# Reviewing a minibinder for a nuclear transport factor 2 family protein

A tryptophan closes the target chain and lies in the binding site, among tyrosine-rich strands bordered by arginines on a helix and a loop. The target is a nuclear transport factor 2 family protein from Gammaproteobacteria, and the binder is a 76-residue minibinder.

Target sequence: MISLGAQAKADCTTSCQLSKVNQYFDALDTVSYKGSTVADIDALISLMHDEVKYEHIEYQANFDKPAWRRAFLRNLESGRYDSATSREIRVLRTIPGKSHIAVEYAYGVNQADGSWQQQEPMLAVFGFKDGKISLIRELW

Starting binder: SEEEKEKIKKERRRLFYHLLMKSPFDEEFKKKLAEILGISEEEAEKIIKEFLENPEYSNRLGLKKFIEYAVDLSMR

In silico complex, binder last:
């Protein structure tokens, strides 16, 4: 049954937040693969709060939403993704906290025998506001 | 010293990452990369070609590994 008068903003609890993390990595995987388009970038960016902060701790890099979108556009336009092969990002482990989720993820290579060869695990922390990703803090 | 060498590598990794995330791959990129790594523009051009032509570097893990490789190479 479709609820009449459904609220525009239901609380985004842990289950909702975990879903956003998985959607993020699926969208990132799509953008980073050959044949991706500006629409794929915008689908990824649509998961982000307008006040999102991307932080790369080791390299001391900080991007707001427009700067992060522009970085993806630059990579797409320069052809960086043109030679990308079939690969899959997998979320290995999550540790939910209050409005944040720590995530261990990895890139891998799908092998001809059907196995997925996992590469070095990577760590990120996601924060959430108003049902959207508001922080991506990478520690690799 | 080894401590000084590692400090230089860390700074070069940081600067190269920022260049990769902010700049198109043109003549100015090559010049800036050569300056960051303390190498010739010819050497920088080879590094850029290797980066762009090898699909293993197209994702974030590959990016990290390539930055480390290029910086280590610049210190030899």

All structures and binding effects here are computed, not measured. Each mutant carries one or two swaps in the template, meaning the best binder so far.

## 1. Tyr17 to Ile and Asn59 to Leu

Swapping Tyr17 to Ile and Asn59 to Leu leaves the predicted hold on the target far looser than the starting template's. Tyr17, in the binder's first helix, rests against target His56, Tyr59 and Ala61, while loop residue Asn59 meets target Tyr107. The mutant cannot be placed reliably. Losing the aromatic ring may matter, but the swaps cannot be separated.

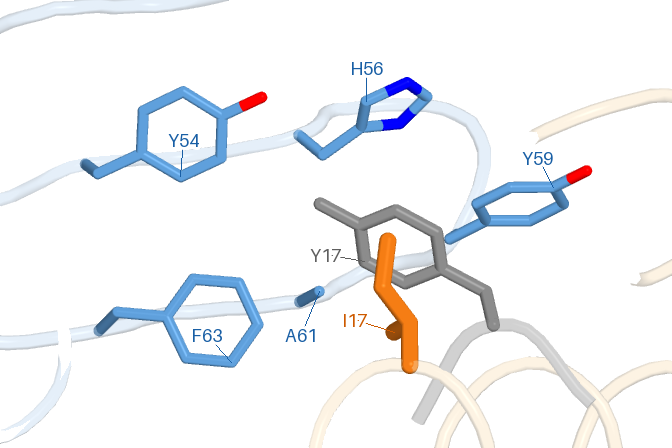
Tyr17 to Ile near target His56, Tyr59 and Ala61, with the old side chain gray, the new one orange and target residues blue. Dashes in these pictures mark polar contacts in a single prediction; the text goes by what most predictions agree on, which may be fewer bonds.

## 2. Leu20 to Pro and Arg60 to Thr

Changing Leu20 to Pro and Arg60 to Thr is expected to weaken binding greatly. Arg60, in the binder's fourth helix, hydrogen-bonds to target Tyr24, forms a salt bridge with Glu138 and lies against Leu28, Tyr107 and Trp140. Binder Leu20 has no steady target partner. No dependable binding mode emerges: threonine may be too short, proline may disrupt the first helix, or both.

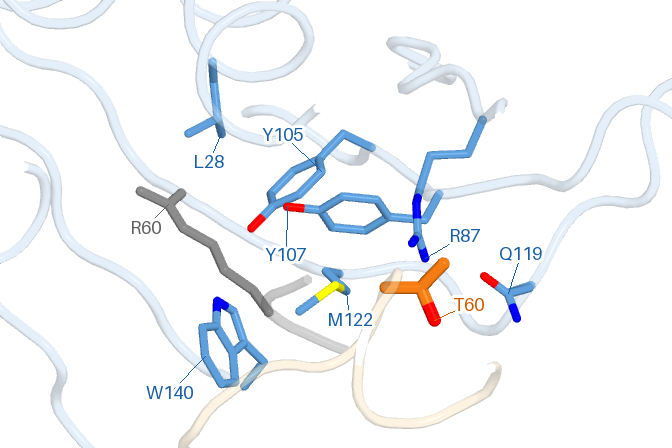
Arg60 to Thr, overlaid on the template's pose, near target Leu28, Tyr107 and Trp140.

## 3. Met21 to Trp

Met21 is swapped to Trp, and the predicted outcome is a decline in binding. This first-helix methionine touches target Phe63 and hydrogen-bonds through its backbone to target Arg74. Tryptophan keeps Phe63 and reaches target Trp68 and Ala71, but the hydrogen bond disappears, as does binder Ile67's contact with target Tyr59. The bulky ring may shift how the binder sits.

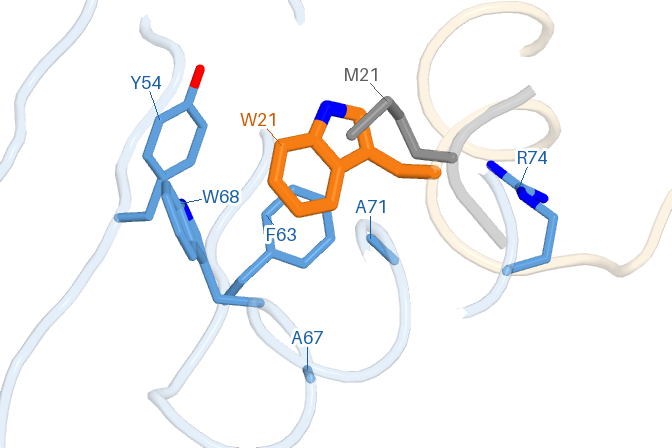
Met21 to Trp near target Phe63, Trp68, Ala71 and Arg74.

## 4. Arg14 to Ile and His18 to Asn

As a result of swapping Arg14 to Ile and His18 to Asn, predicted affinity is gained. In the first helix, isoleucine covers target Tyr59 and Gln60 as arginine did. Asparagine retains histidine's hydrogen bond to the target Tyr59 backbone but gives up Gln60 and Ala61, and binder Ile67 leaves Tyr59. A nonpolar neighbor may suit that tyrosine, though the contacts neither explain the gain nor assign it to one swap. This mutant becomes the template.

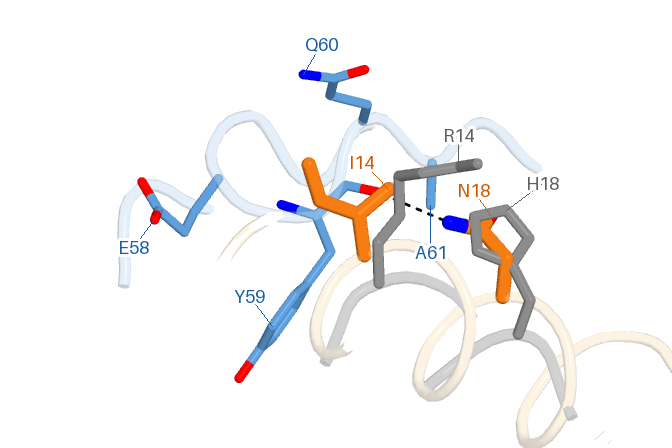
Arg14 to Ile and His18 to Asn near target Tyr59, Gln60 and Ala61.

## 5. Ile14 to Arg and Arg60 to Gln

Returning Ile14 to Arg while swapping Arg60 to Gln leaves the modelled hold about as it was. Position 14 keeps its partners. Glutamine loses the salt bridge but hydrogen-bonds to target Tyr54, Tyr105 and Glu138, and stays against Tyr107 and Trp140. A long, neutral polar side chain may therefore substitute here, although the swaps could offset each other. Neither is kept.

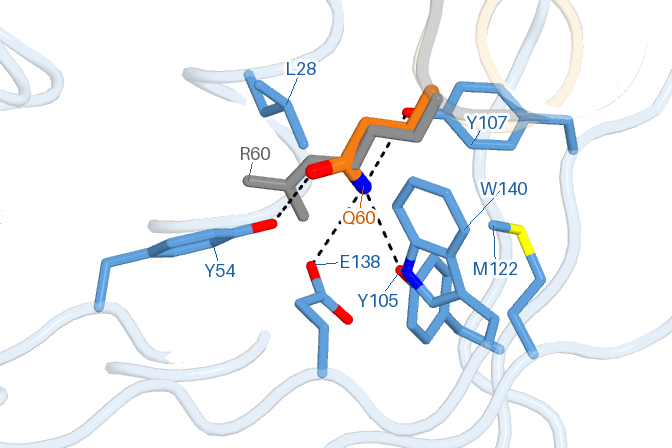
Arg60 to Gln near target Tyr54, Tyr105, Glu138 and Trp140.

## 6. Glu56 to Gly

Swapping Glu56 to Gly is expected to leave binding essentially as is. Both residues only graze target Arg87 from the binder's loop, so the acid seems to contribute little. The template keeps glutamate.

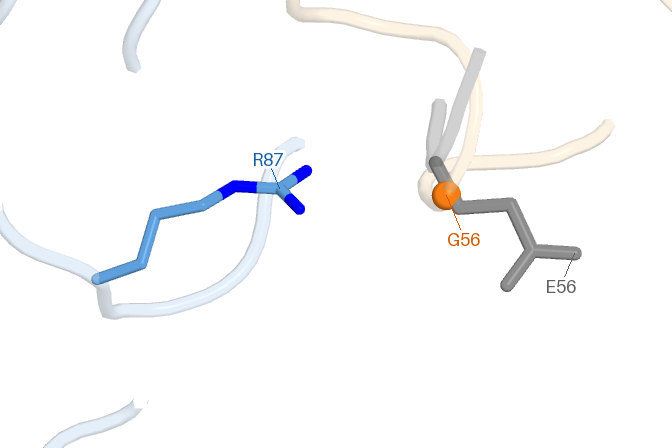
Glu56 to Gly beside target Arg87.

## 7. Asn59 to Gln

Asn59 is swapped to Gln, with no real change in computed binding. The longer amide still leans on target Tyr107. Nearby contacts are traded: binder Arg60 gains target Tyr105 and Met122 but loses Leu28, and binder Tyr57 loses its bond to target Arg80. Extra length alone appears to offer nothing, and the template stands.

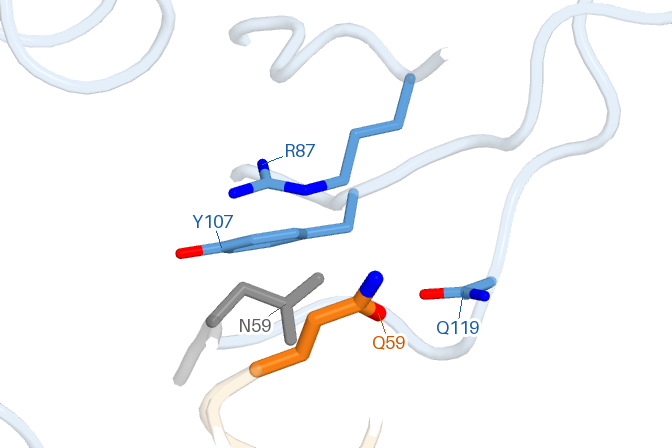
Asn59 to Gln near target Arg87, Tyr107 and Gln119.

## 8. Tyr57 to Asn and Lys64 to Phe

With Tyr57 to Asn and Lys64 to Phe, much predicted affinity is lost. In the template, loop residue Tyr57 bonds through its backbone to target Arg80, while fourth-helix Lys64 pairs with target Glu120 and lies along Trp140. The mutant finds no trustworthy placement. Phenylalanine cannot form that salt bridge, but the loop swap may be equally responsible.

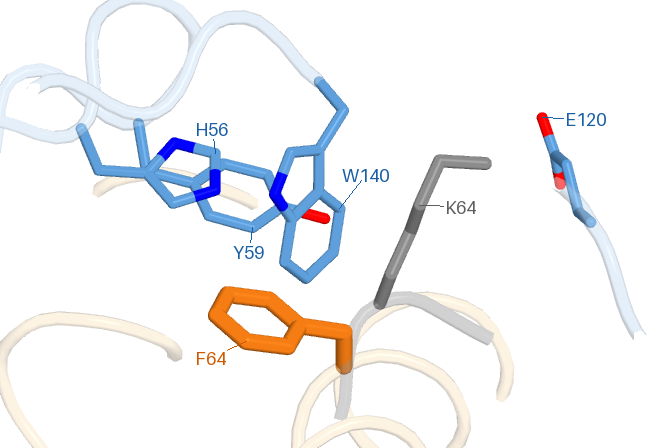
Lys64 to Phe near target Tyr59, Glu120 and Trp140.

## 9. Leu20 to Glu

Swapping Leu20 to Glu leaves the predicted hold far looser. Leucine only brushes target Arg74, yet the mutant cannot be positioned with confidence, so direct contacts do not explain the loss. Leucine may support the first helix within the binder's fold, where a charge would be poorly tolerated. That would also fit the earlier proline mutant.

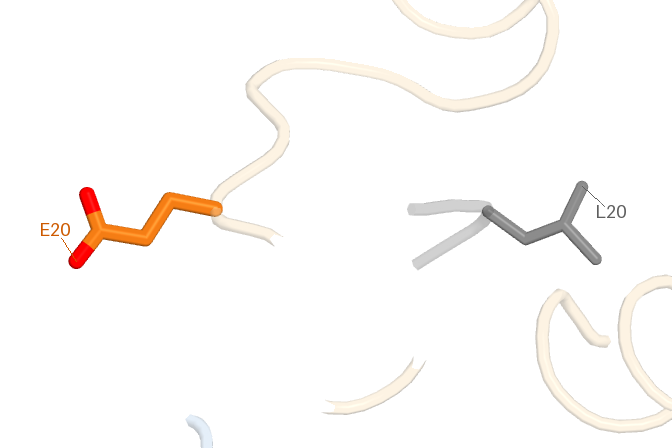
Leu20 to Glu, overlaid on the template's pose, with no target residue close enough to draw.

## 10. Arg13 to Lys and Phe51 to Tyr

Changing Arg13 to Lys and Phe51 to Tyr is expected to leave binding much as it is. In the first helix, lysine settles against target Tyr59, which arginine hardly reached. In the third, tyrosine preserves the ring's contact with target Arg80 and adds a backbone hydrogen bond to it. These conservative swaps bring more contact without a clear benefit and are not kept.

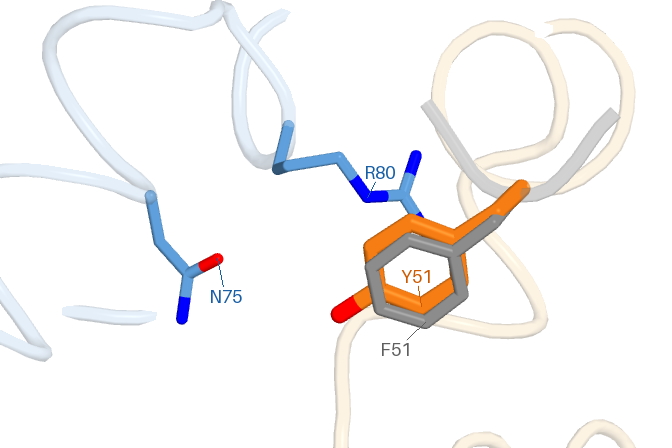
Phe51 to Tyr near target Asn75 and Arg80.

## 11. Asn59 to Asp

Asn59 is swapped to Asp, and the predicted outcome is improved binding. Aspartate keeps target Tyr107, touches Thr85 and forms a salt bridge with Arg87. Along the same binder loop, the backbones of Pro55 and Glu56 gain hydrogen bonds to target Thr85 and Arg87, respectively. Since aspartate is about the size of asparagine, and neutral glutamine made no difference, charge is the likely cause. This mutant becomes the template.

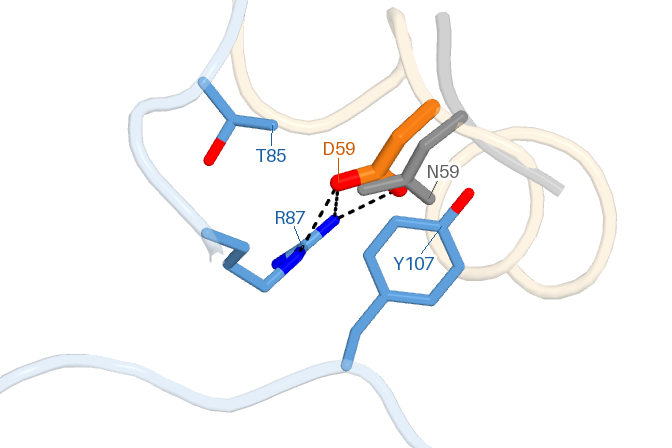
Asn59 to Asp near target Thr85, Arg87 and Tyr107.

## 12. Phe25 to Tyr

As a result of swapping Phe25 to Tyr, modelled affinity is neither gained nor lost. This loop residue stays against target Ser78 and adds a hydrogen bond to Asn75. Binder Pro55, Ser58 and Asp59 meanwhile lose contacts with target Thr85, perhaps cancelling the benefit. The template is unchanged.

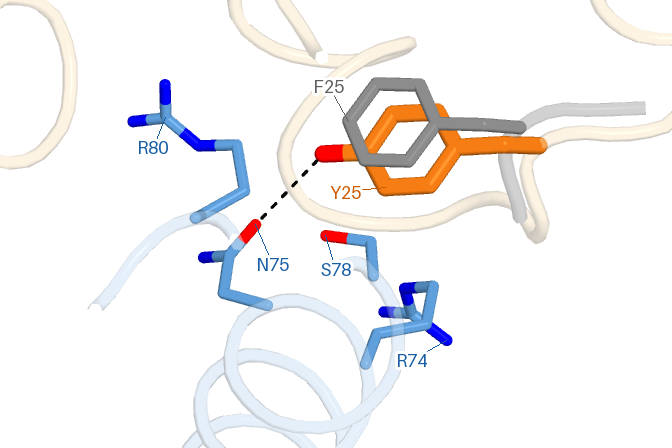
Phe25 to Tyr near target Asn75 and Ser78.

## 13. Ser23 to Val

Swapping Ser23 to Val leaves the computed hold roughly as it was. Either residue in this binder strand merely skims target Arg74, so valine probably has little surface to bury. Elsewhere, binder Glu56 gains a salt bridge to target Arg87 as contacts with target Thr85 slip. Serine stays.

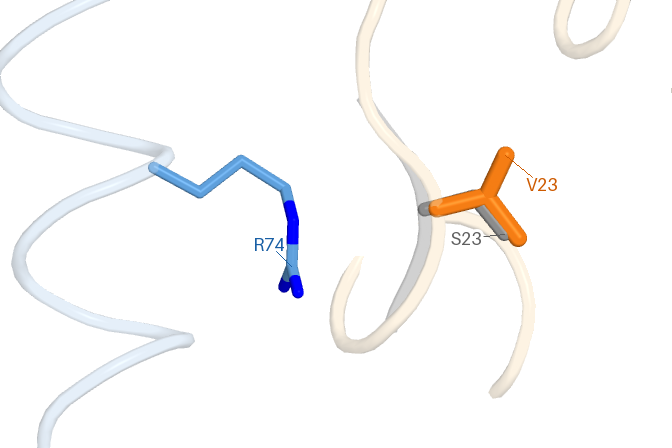
Ser23 to Val beside target Arg74.

## 14. Arg60 to Gly

Changing Arg60 to Gly is expected to weaken binding. Glycine gives up the bonds to target Tyr24 and Glu138 and scarcely reaches Tyr107, Met122 and Trp140. Together with the glutamine and threonine mutants, this suggests that the pocket rewards reach and hydrogen bonding, with positive charge possibly optional.

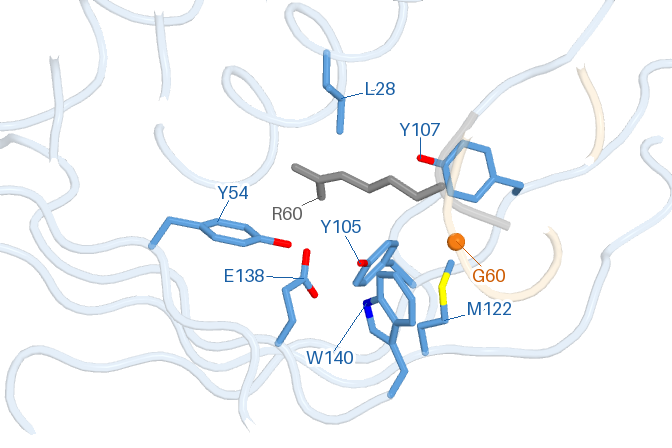
Arg60 to Gly near target Tyr107, Glu138 and Trp140.

## 15. Lys22 to Gly

Lys22 is swapped to Gly, and predicted binding declines. From the binder's strand, lysine lies against target Phe63 and bonds through its backbone to Arg74. Glycine retains only a faint touch on Arg74, and binder Met21 also loses its bond there. The side chain probably both covers the ring and steadies the backbone.

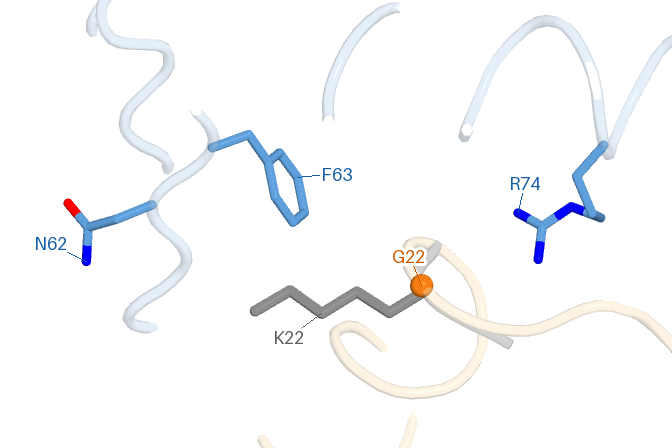
Lys22 to Gly near target Asn62, Phe63 and Arg74.

## 16. Phe51 to Gln and Leu52 to Ser

With Phe51 to Gln and Leu52 to Ser, a great deal of predicted affinity is lost. Position 51 still meets target Arg80, and position 52 trades a marginal contact with target Ser78 for one with Ser83. The following binder loop, however, loses backbone bonds to target Arg80, Thr85 and Arg87. The hydrophobic third-helix residues may brace that loop, though their separate roles are unresolved.

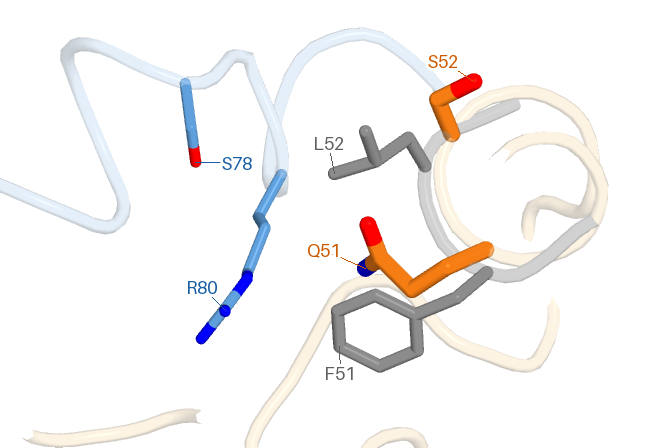
Phe51 to Gln and Leu52 to Ser near target Ser78 and Arg80.

## 17. Lys22 to Gly and Glu56 to Lys

Swapping Lys22 to Gly and Glu56 to Lys leaves the modelled hold looser. Position 22 lets go of target Phe63 and Arg74, although binder Leu20 and Ser23 pick up backbone bonds to Arg74. Position 56 loses its backbone bond to target Arg87. The glycine swap is unfavorable alone, so this need not reflect repulsion between the new lysine and Arg87.

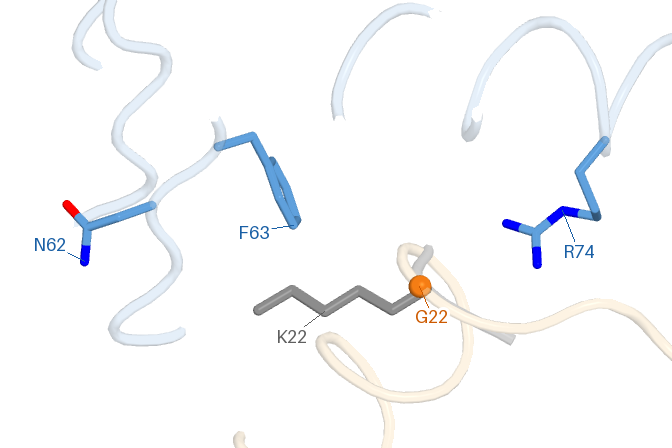
Lys22 to Gly in the double mutant, near target Asn62, Phe63 and Arg74.

## What the target wants

The best design is mutant 11, which carries Arg14 to Ile, His18 to Asn and Asn59 to Asp and is predicted to bind far better than the start.

Final binder: SEEEKEKIKKERRILFYNLLMKSPFDEEFKKKLAEILGISEEEAEKIIKEFLENPEYSDRLGLKKFIEYAVDLSMR

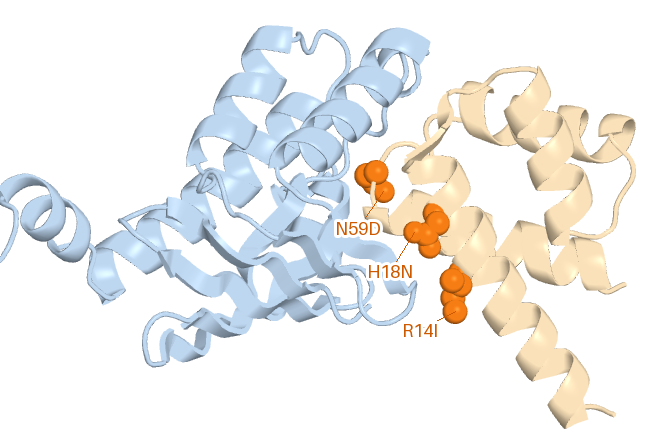
The final complex, with the target pale blue, the binder pale orange and side chains that differ from the start as orange spheres.

The predictions favor a short acid at binder position 59, facing target Arg87, and a long polar side chain at 60, reaching target Glu138 beside Tyr107 and Trp140. They favor binder Ile14 and Asn18 as a pair against target Tyr59, and binder Met21 and Lys22 against target Phe63, with their backbones bonded to Arg74.

Keeping the binder's aromatic Tyr17, Phe51 and Tyr57, nonpolar Leu52 and positive Lys64 also looks prudent, though that evidence comes only from double swaps. Binder positions 13, 23, 25 and 56 appear more tolerant. The predictions disfavor glycine at 22 or 60, tryptophan at 21, and an acid in place of Leu20, even though that leucine hardly meets the target.